Substitutions in a nanobody against a Tse2 toxin domain protein

The target was a Tse2 ADP-ribosyltransferase toxin domain-containing protein from leotiomyceta: MSKFIQSYTTIPKELFRLNNGPAVRLRAYPGPQRPTGLFDLLTYSGNVRPKALSPTTYMAPNGASMRPNTPKMHRLVDALRGNSIRIYSIPAGSPIPDDLILVHEFKDHYSLQARKEMTLDDLNTKITCFLGGRGKCLTKEEWLRLYPEPTETE

The starting nanobody, numbered sequentially along its chain, was: QVQLQESGGGLVQAGGSLRLSCTTSGFLAEFTVMSWFRQAPGEEREFVGAIRVADGKTDYADSVEGRFTISRDNAKNTFYLQMNSLKTEDTAVYYCARSVYLSDYDGDDVIIDVWGQGTQVTVSS

The predicted pose of the binder on its target:
Amino acid sequence: MSKFIQSYTTIPKELFRLNNGPAVRLRAYPGPQRPTGLFDLLTYSGNVRPKALSPTTYMAPNGASMRPNTPKMHRLVDALRGNSIRIYSIPAGSPIPDDLILVHEFKDHYSLQARKEMTLDDLNTKITCFLGGRGKCLTKEEWLRLYPEPTETE
Amino acid sequence: QVQLQESGGGLVQAGGSLRLSCTTSGFLAEFTVMSWFRQAPGEEREFVGAIRVADGKTDYADSVEGRFTISRDNAKNTFYLQMNSLKTEDTAVYYCARSVYLSDYDGDDVIIDVWGQGTQVTVSS
């Protein structure tokens, strides 16, 4: 199944990121802190490579998951039970920094990724700064109050 | 609030076996992955293995593949790590963790939202 519908340099619709705490900490393969087969991106000697520059060679996963306000998003929010959960909200029309890119992979799943080769630490910092600077950082309870029902299909 | 409680740690000789338990409170959603991690002194916490609650699919770190097995109690919210053929390199504090899949496909994007407090495993030569 193809995992590349379209890429964006501007946020096309309001999107949310489910995060544990305020800092984005993507898990790399290879690496000691992620399940085998359950990782956010591949690294090559500690570097993240851009993979959204050609749809025909695109490989997932390679970034930070984001979703609009869909039934799936609500099921995921309902499943999370930790006290440190944060939900970043980023509005439609937000310009994406030149070294990041957003990919619509399938259904309601989007992935915010590196547009240039960089270290994993750089990517984590850049994504955290983008979401924190352009968006709101909400608790689970705040998010459910503001978004009580899905407004988009999956 | 969900809590995770590990038990079953202890001292064992190399070549021996131990079974760790992780008991979770509350309902487990179909998107839940239960994982084991370990941390040796002075090292980062490393992945050991995971089980997807919905279908029971397991995955293991290369260093433990074939020696460790994760299973679930059919009637309970208890998950086990069976550790066989233990080596001194397996000495660590073992942590249970709960996470949620964020992806509809392949399940490669998860968020770890709850950690246990850990149980010590010591493997002597």
């Amino acid at each position: 199944m193809s995992k590349f519908i379209q890429s964006y340099t501007t946020i096309p619709k309001e999107l949310f990121r489910l995060n544990n705490g305020p800092a984005v900490r993507l898990r790399a393969y290879p690496g000691p802190q992620r399940p085998t087969g359950l990782f956010d991106l591949l690294t090559y000697s500690g570097n993240v490579r851009p993979k959204a520059l050609s749809p025909t060679t695109y490989m997932a996963p390679n970034g930070a998951s984001m979703r609009p306000n869909t039934p799936k998003m609500h099921r995921l929010v309902d499943a999370l039970r930790g006290n440190s959960i944060r939900i970043y909200s980023i509005p439609a029309g937000s310009p994406i920094p030149d070294d990041l890119i957003l990919v619509h992979e399938f259904k309601d799943h989007y992935s915010l990724q590196a547009r240039k080769e960089m270290t994993l630490d750089d990517l984590n910092t850049k994504i955290t700064c983008f979401l924190g600077g352009r968006g709101k950082c909400l608790t689970k309870e705040e998010w459910l109050r503001l978004y009580p029902e899905p407004t988009e299909t999956e | 609030q969900v809590q995770l409680q590990e038990s079953g740690g202890g001292l064992v000789q190399a070549g021996g076996s131990l079974r760790l338990s992780c008991t979770t409170s509350g309902f487990l959603a179909e998107f839940t992955v239960m994982s084991w991690f370990r941390q040796a002194p002075g090292e980062e916490r490393e992945f050991v293995g995971a089980i997807r609650v919905a279908d029971g699919k397991t995955d293991y770190a290369d260093s433990v593949e074939g020696r460790f097995t994760i299973s679930r109690d059919n009637a309970k919210n208890t998950f086990y790590l069976q550790m066989n053929s233990l080596k001194t390199e397996d000495t660590a504090v073992y942590y249970c963790a709960r996470s949620v899949y964020l992806s509809d496909y392949d399940g490669d994007d998860v968020i770890i939202d709850v950690w246990g407090q850990g149980t010590q495993v010591t493997v002597s030569s």

Every structure and binding outcome here was predicted, with no affinity measurement behind it.

The first candidate carried V100W and I112S in CDR3. V100 had rested against target A79 and L80, while the I112 backbone hydrogen-bonded to target N20. Placed in the starting design, the pair seemed unfavorable to predicted binding, so the start remained the current lead. No reliable pose emerged. Tryptophan may have been too bulky, but either substitution could have been responsible.

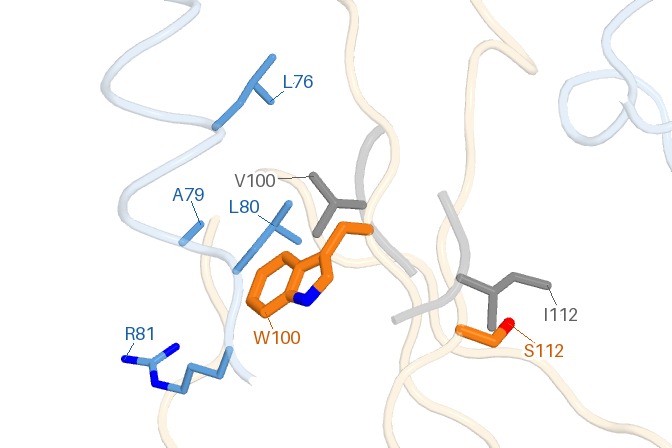
V100W and I112S near target L76, A79, L80 and R81, with old side chains gray, new ones orange and target residues blue. Here and below, any dashes link polar atoms that lie close in one sampled model; the discussion ignores those that don't recur across predictions.

Next came D106R and D108G, also in CDR3. D106 had only grazed target K3, and D108 lay against target P61. The model indicated improved binding, and this became the current lead. R106 and G108 made only glancing contacts, but binder D104 gained a salt bridge to target R67, and binder Y105 reached target P61. Removing two carboxylates may have eased repulsion within an acidic loop, or glycine may have let it settle differently.

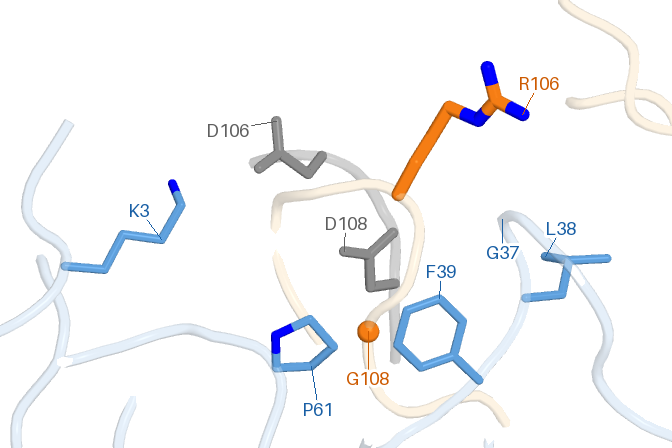
D108G and D106R with target K3, G37, L38, F39 and P61.

On that background came G107F and I111H. G107 had shared a backbone hydrogen bond with target G37, and I111 nestled among target L18, N19, N20 and L80. The predicted effect on binding was strongly unfavorable, and the pair was dropped. The nanobody could not be placed confidently. Polar histidine plausibly suited the leucines poorly, and phenylalanine may have crowded a close backbone approach.

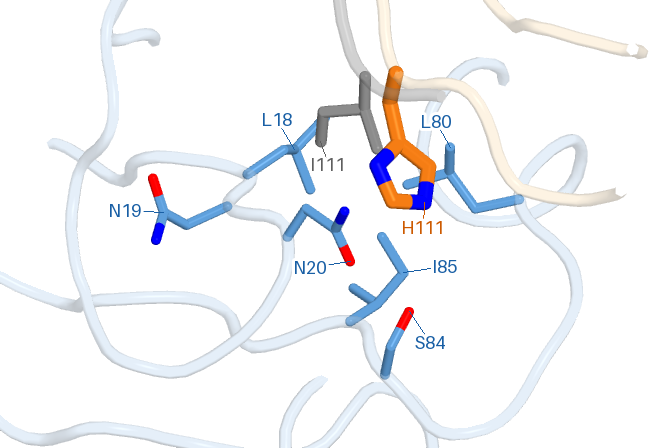
I111H among target L18, N19, N20, L80 and I85.

Another candidate combined F31I in CDR1 with L102R in CDR3. F31 had leaned on target helix residues K72, R75 and L76; L102 touched target L18 and bonded through its backbone to target R67. In the current lead, these substitutions appeared very damaging to predicted binding. Without a dependable pose, I can only suggest that arginine brought unwelcome charge near L18 and R67, or that isoleucine covered less of the helix.

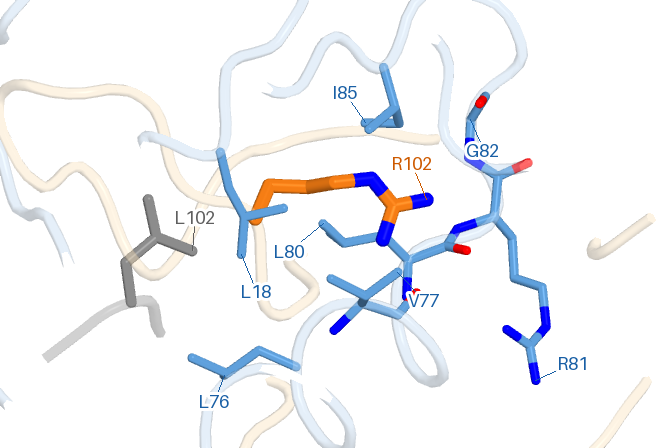
L102R laid onto the earlier pose, near target L18, L76, L80 and I85.

Then came Y101F and D113S in CDR3. Y101 had contacted target L38, while D113 touched target L80 and hydrogen-bonded to the backbone of target R81. The model returned impaired binding, and neither was kept. F101 preserved the L38 contact, whereas S113 lay against R81 without the hydrogen bond. That lost bond offered the likelier explanation, although the tyrosine hydroxyl went at the same time.

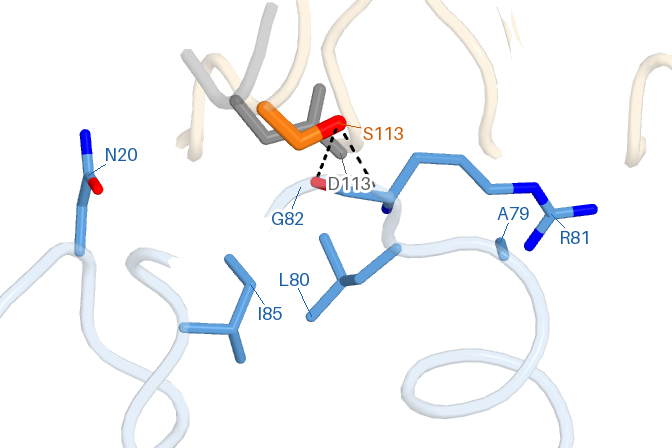
D113S beside target L80, R81 and G82.

S103D and D109E followed in the same loop. S103 had touched target H109. Binder D109 had formed a salt bridge with target R17 and a hydrogen bond to the backbone of target S65, close to target D40. The computed effect on binding was roughly neutral, so the current lead stayed. E109 retained both interactions and added a bond to the S65 side chain. D103 reached target F106 but sat near negatively charged target E105, and binder D104 lost its bridge to target R67. Gains and losses may have cancelled.

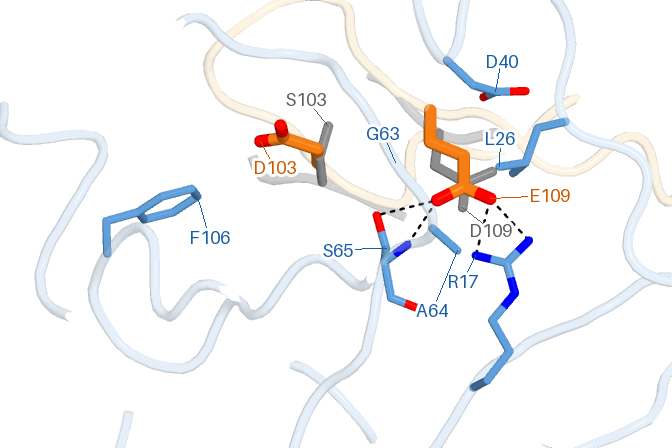
D109E and S103D with target R17, D40, S65 and F106.

The next candidate paired V100Y with D104A. V100 still rested on target A79 and L80, and D104 formed salt bridges with target R67 and K72. Together they seemed favorable to predicted binding, and both joined R106 and G108 in the current lead. Y100 kept the packing and added a hydrogen bond to the A79 backbone. A104 lay against target F106 and H109, and the backbone of binder S103 bonded to R67. These gains apparently outweighed the salt bridges, which can be worth little once the cost of shedding water is paid, though neither substitution was tested alone.

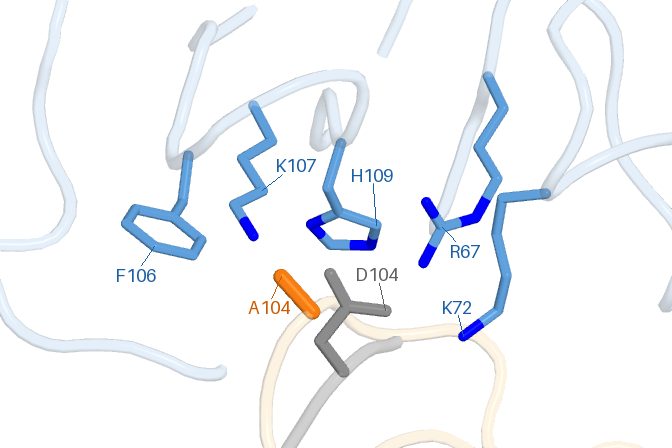
D104A among target R67, K72, F106 and H109.

From there came S103Y and G107P. S103 had touched target H109 alongside its backbone bond to target R67, while G107 brushed target G37 and L38. Modelled binding was severely impaired, and both were set aside. There was no trustworthy pose to inspect. Tyrosine may have lacked room, or proline may have forced an unsuitable turn on CDR3.

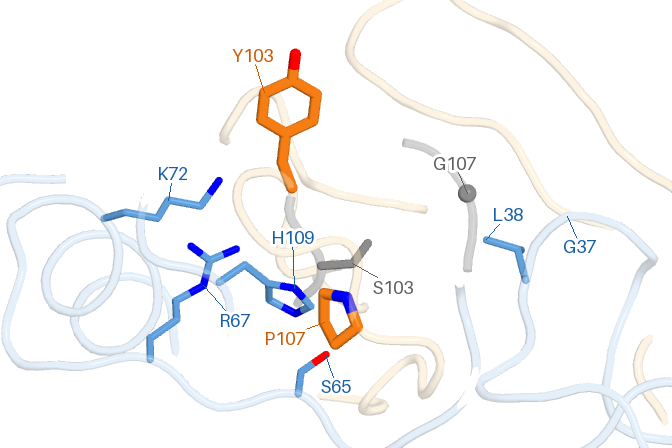
S103Y and G107P laid onto the earlier pose, with target G37, L38, R67 and H109.

D109T and D113N replaced two CDR3 carboxylates. D109 had hydrogen-bonded to both the backbone and side chain of target S65, and D113 to the backbones of target R81 and G82. Their predicted effect was highly unfavorable to binding. The pose became uncertain, perhaps because threonine could not reach the same partners, or because neutral asparagine held the target backbone less well.

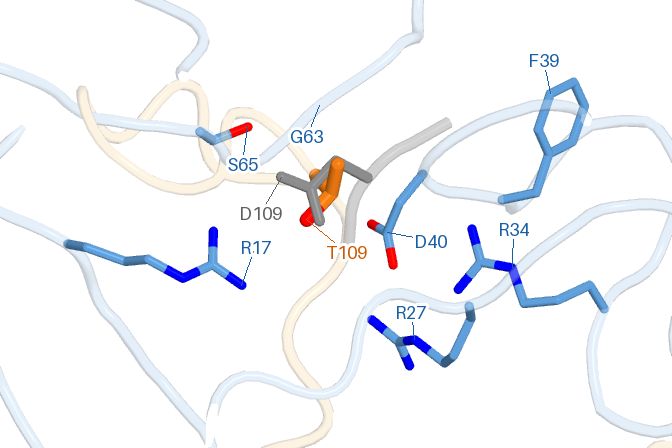
D109T laid onto the earlier pose, near target R17, R27, D40 and S65.

The following candidate carried Y105I and D113V. Y105 had lain against target K3, and D113 contacted the target stretch from L80 to G82. Added to the current lead, they appeared to weaken predicted binding greatly. No convincing arrangement emerged. Valine's side chain cannot hydrogen-bond, and isoleucine offers lysine no aromatic face; either loss might have mattered.

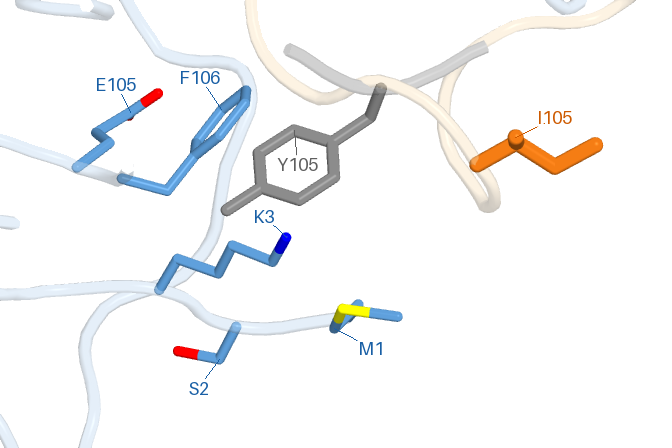
Y105I with target M1, S2, K3, E105 and F106.

Y100R and D113E altered two residues facing adjoining parts of the target, Y100 at A79 and L80, and D113 at L80, R81 and G82. The model indicated much poorer binding, and the current lead held. The new contacts could not be established. Arginine may have suited the nonpolar patch poorly, while glutamate kept the charge but possibly overshot the backbone partners.

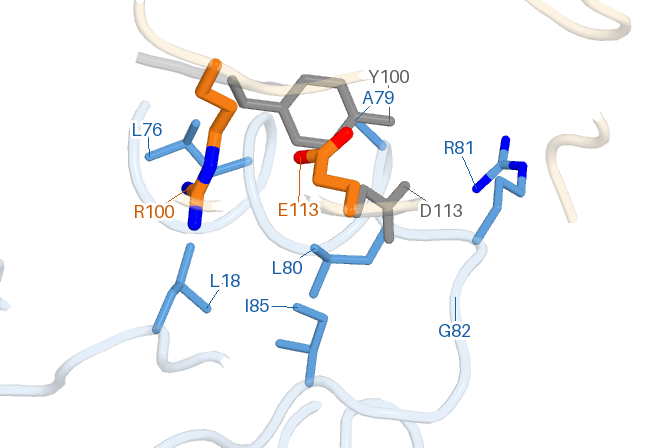
D113E and Y100R laid onto the earlier pose, beside target A79, L80, R81 and G82.

Next, D59L in CDR2 accompanied D113W. D59 had touched target P35 and hydrogen-bonded to the backbone of target G37; D113 held the backbone of target R81 and G82. The computed effect on binding was again strongly unfavorable. With no secure pose, my inference is that hydrophobic replacements removed polar anchors at two separate sites.

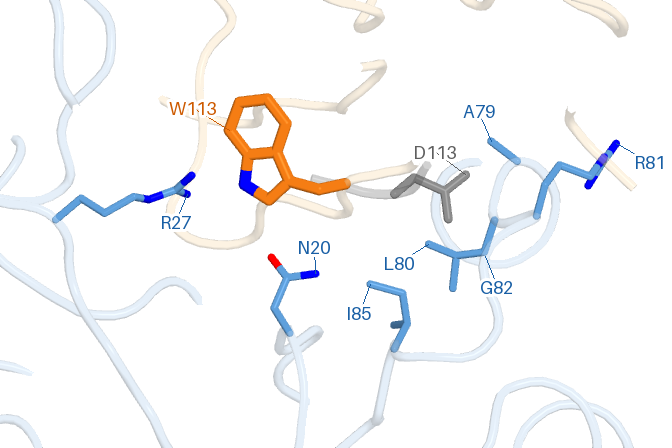
D113W laid onto the earlier pose, near target N20, L80, R81 and G82.

Another candidate joined D59I to G108A. D59 had its bond to target G37, and G108 skimmed target G37, L38, F39 and P61. In the current lead, the pair seemed unfavorable to predicted binding and was not retained. I59 lay along target T36, G37 and L38 without that bond, and A108 pressed on P61. Backbone hydrogen bonds from binder F47 to target P32 and binder S103 to target R67 also disappeared, suggesting that extra packing did not repay the lost polar contacts.

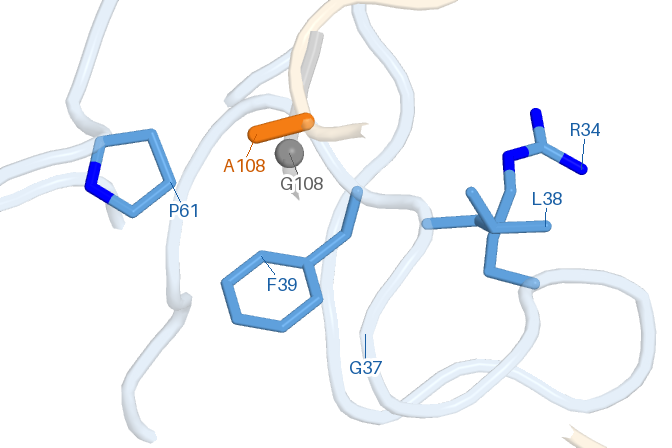
G108A with target R34, G37, L38, F39 and P61.

F31I then appeared with V110D in CDR3. F31 had covered target R75, L76 and A79, and the V110 backbone bonded to target R27. The model returned greatly impaired binding, and neither was carried forward. No reliable contacts were available to explain it. Both candidates containing F31I fared badly, which hinted that the ring mattered, although aspartate beside binder D109 could also have caused repulsion.

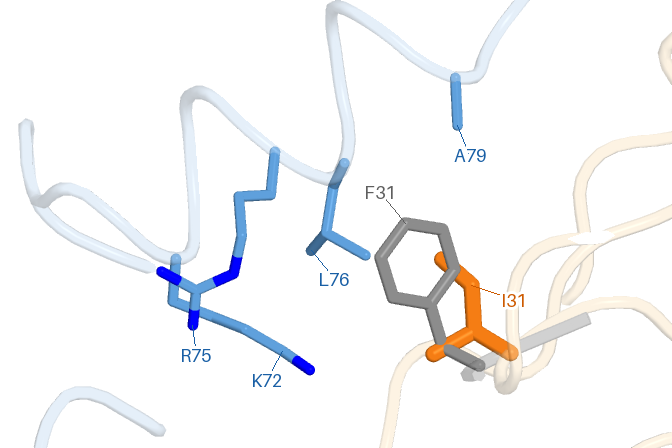
F31I against target K72, R75, L76 and A79.

G107S came paired with V110F. G107 had lightly touched target G37 and L38, and V110 had its backbone bond to target R27. The predicted effect on binding was very unfavorable. S107 rested on G37, and F110 kept the bond while packing against R27 and L38. However, binder S103 lost its bond to target R67, and binder D109 its bond to the side chain of target S65. The added bulk may have shifted the loop.

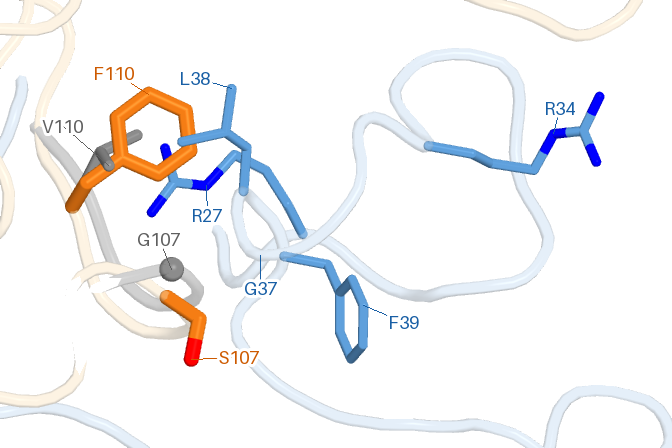
V110F and G107S with target R27, R34, G37, L38 and F39.

The best design overall therefore carried V100Y, D104A, D106R and D108G. Its predicted binding was far better than the start's, with moderate confidence in the modelled interface.

Its sequence was: QVQLQESGGGLVQAGGSLRLSCTTSGFLAEFTVMSWFRQAPGEEREFVGAIRVADGKTDYADSVEGRFTISRDNAKNTFYLQMNSLKTEDTAVYYCARSYYLSAYRGGDVIIDVWGQGTQVTVSS

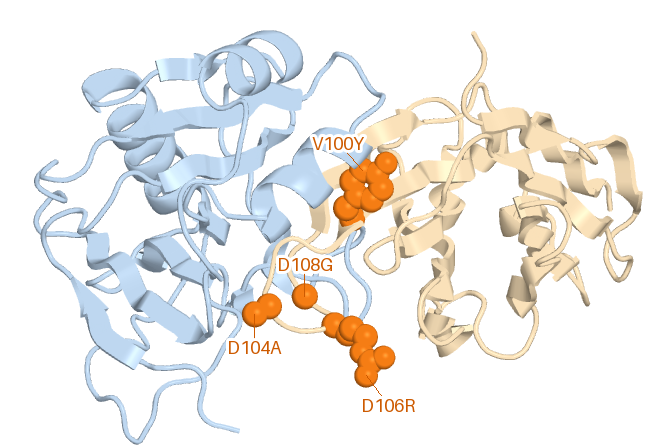
The whole final complex, with the target pale blue, the binder pale orange and side chains that differ from the start as orange spheres.

So what did this target want from a binder? Substitutions always came in pairs, so preferences at single positions remained inferences. The predictions favored an interface carried mainly by CDR3, with tyrosine at 100 against target A79 and L80, a small alanine at 104 beside target F106, and hydrophobic L102 and I111 around target L18. Outside that loop, they favored keeping aromatic F31 on the target helix and D59 at target G37.

They also favored acids where these made specific hydrogen bonds: aspartate at 113 for the backbone of target R81 and G82, and aspartate or possibly glutamate at 109 for target S65. Elsewhere they preferred a less acidic loop, with arginine at 106 and glycines at 107 and 108. The changes to avoid, by these predictions, were replacing those glycines or D113, putting arginine at 100 or 102, and adding bulky rings at 103 or 110.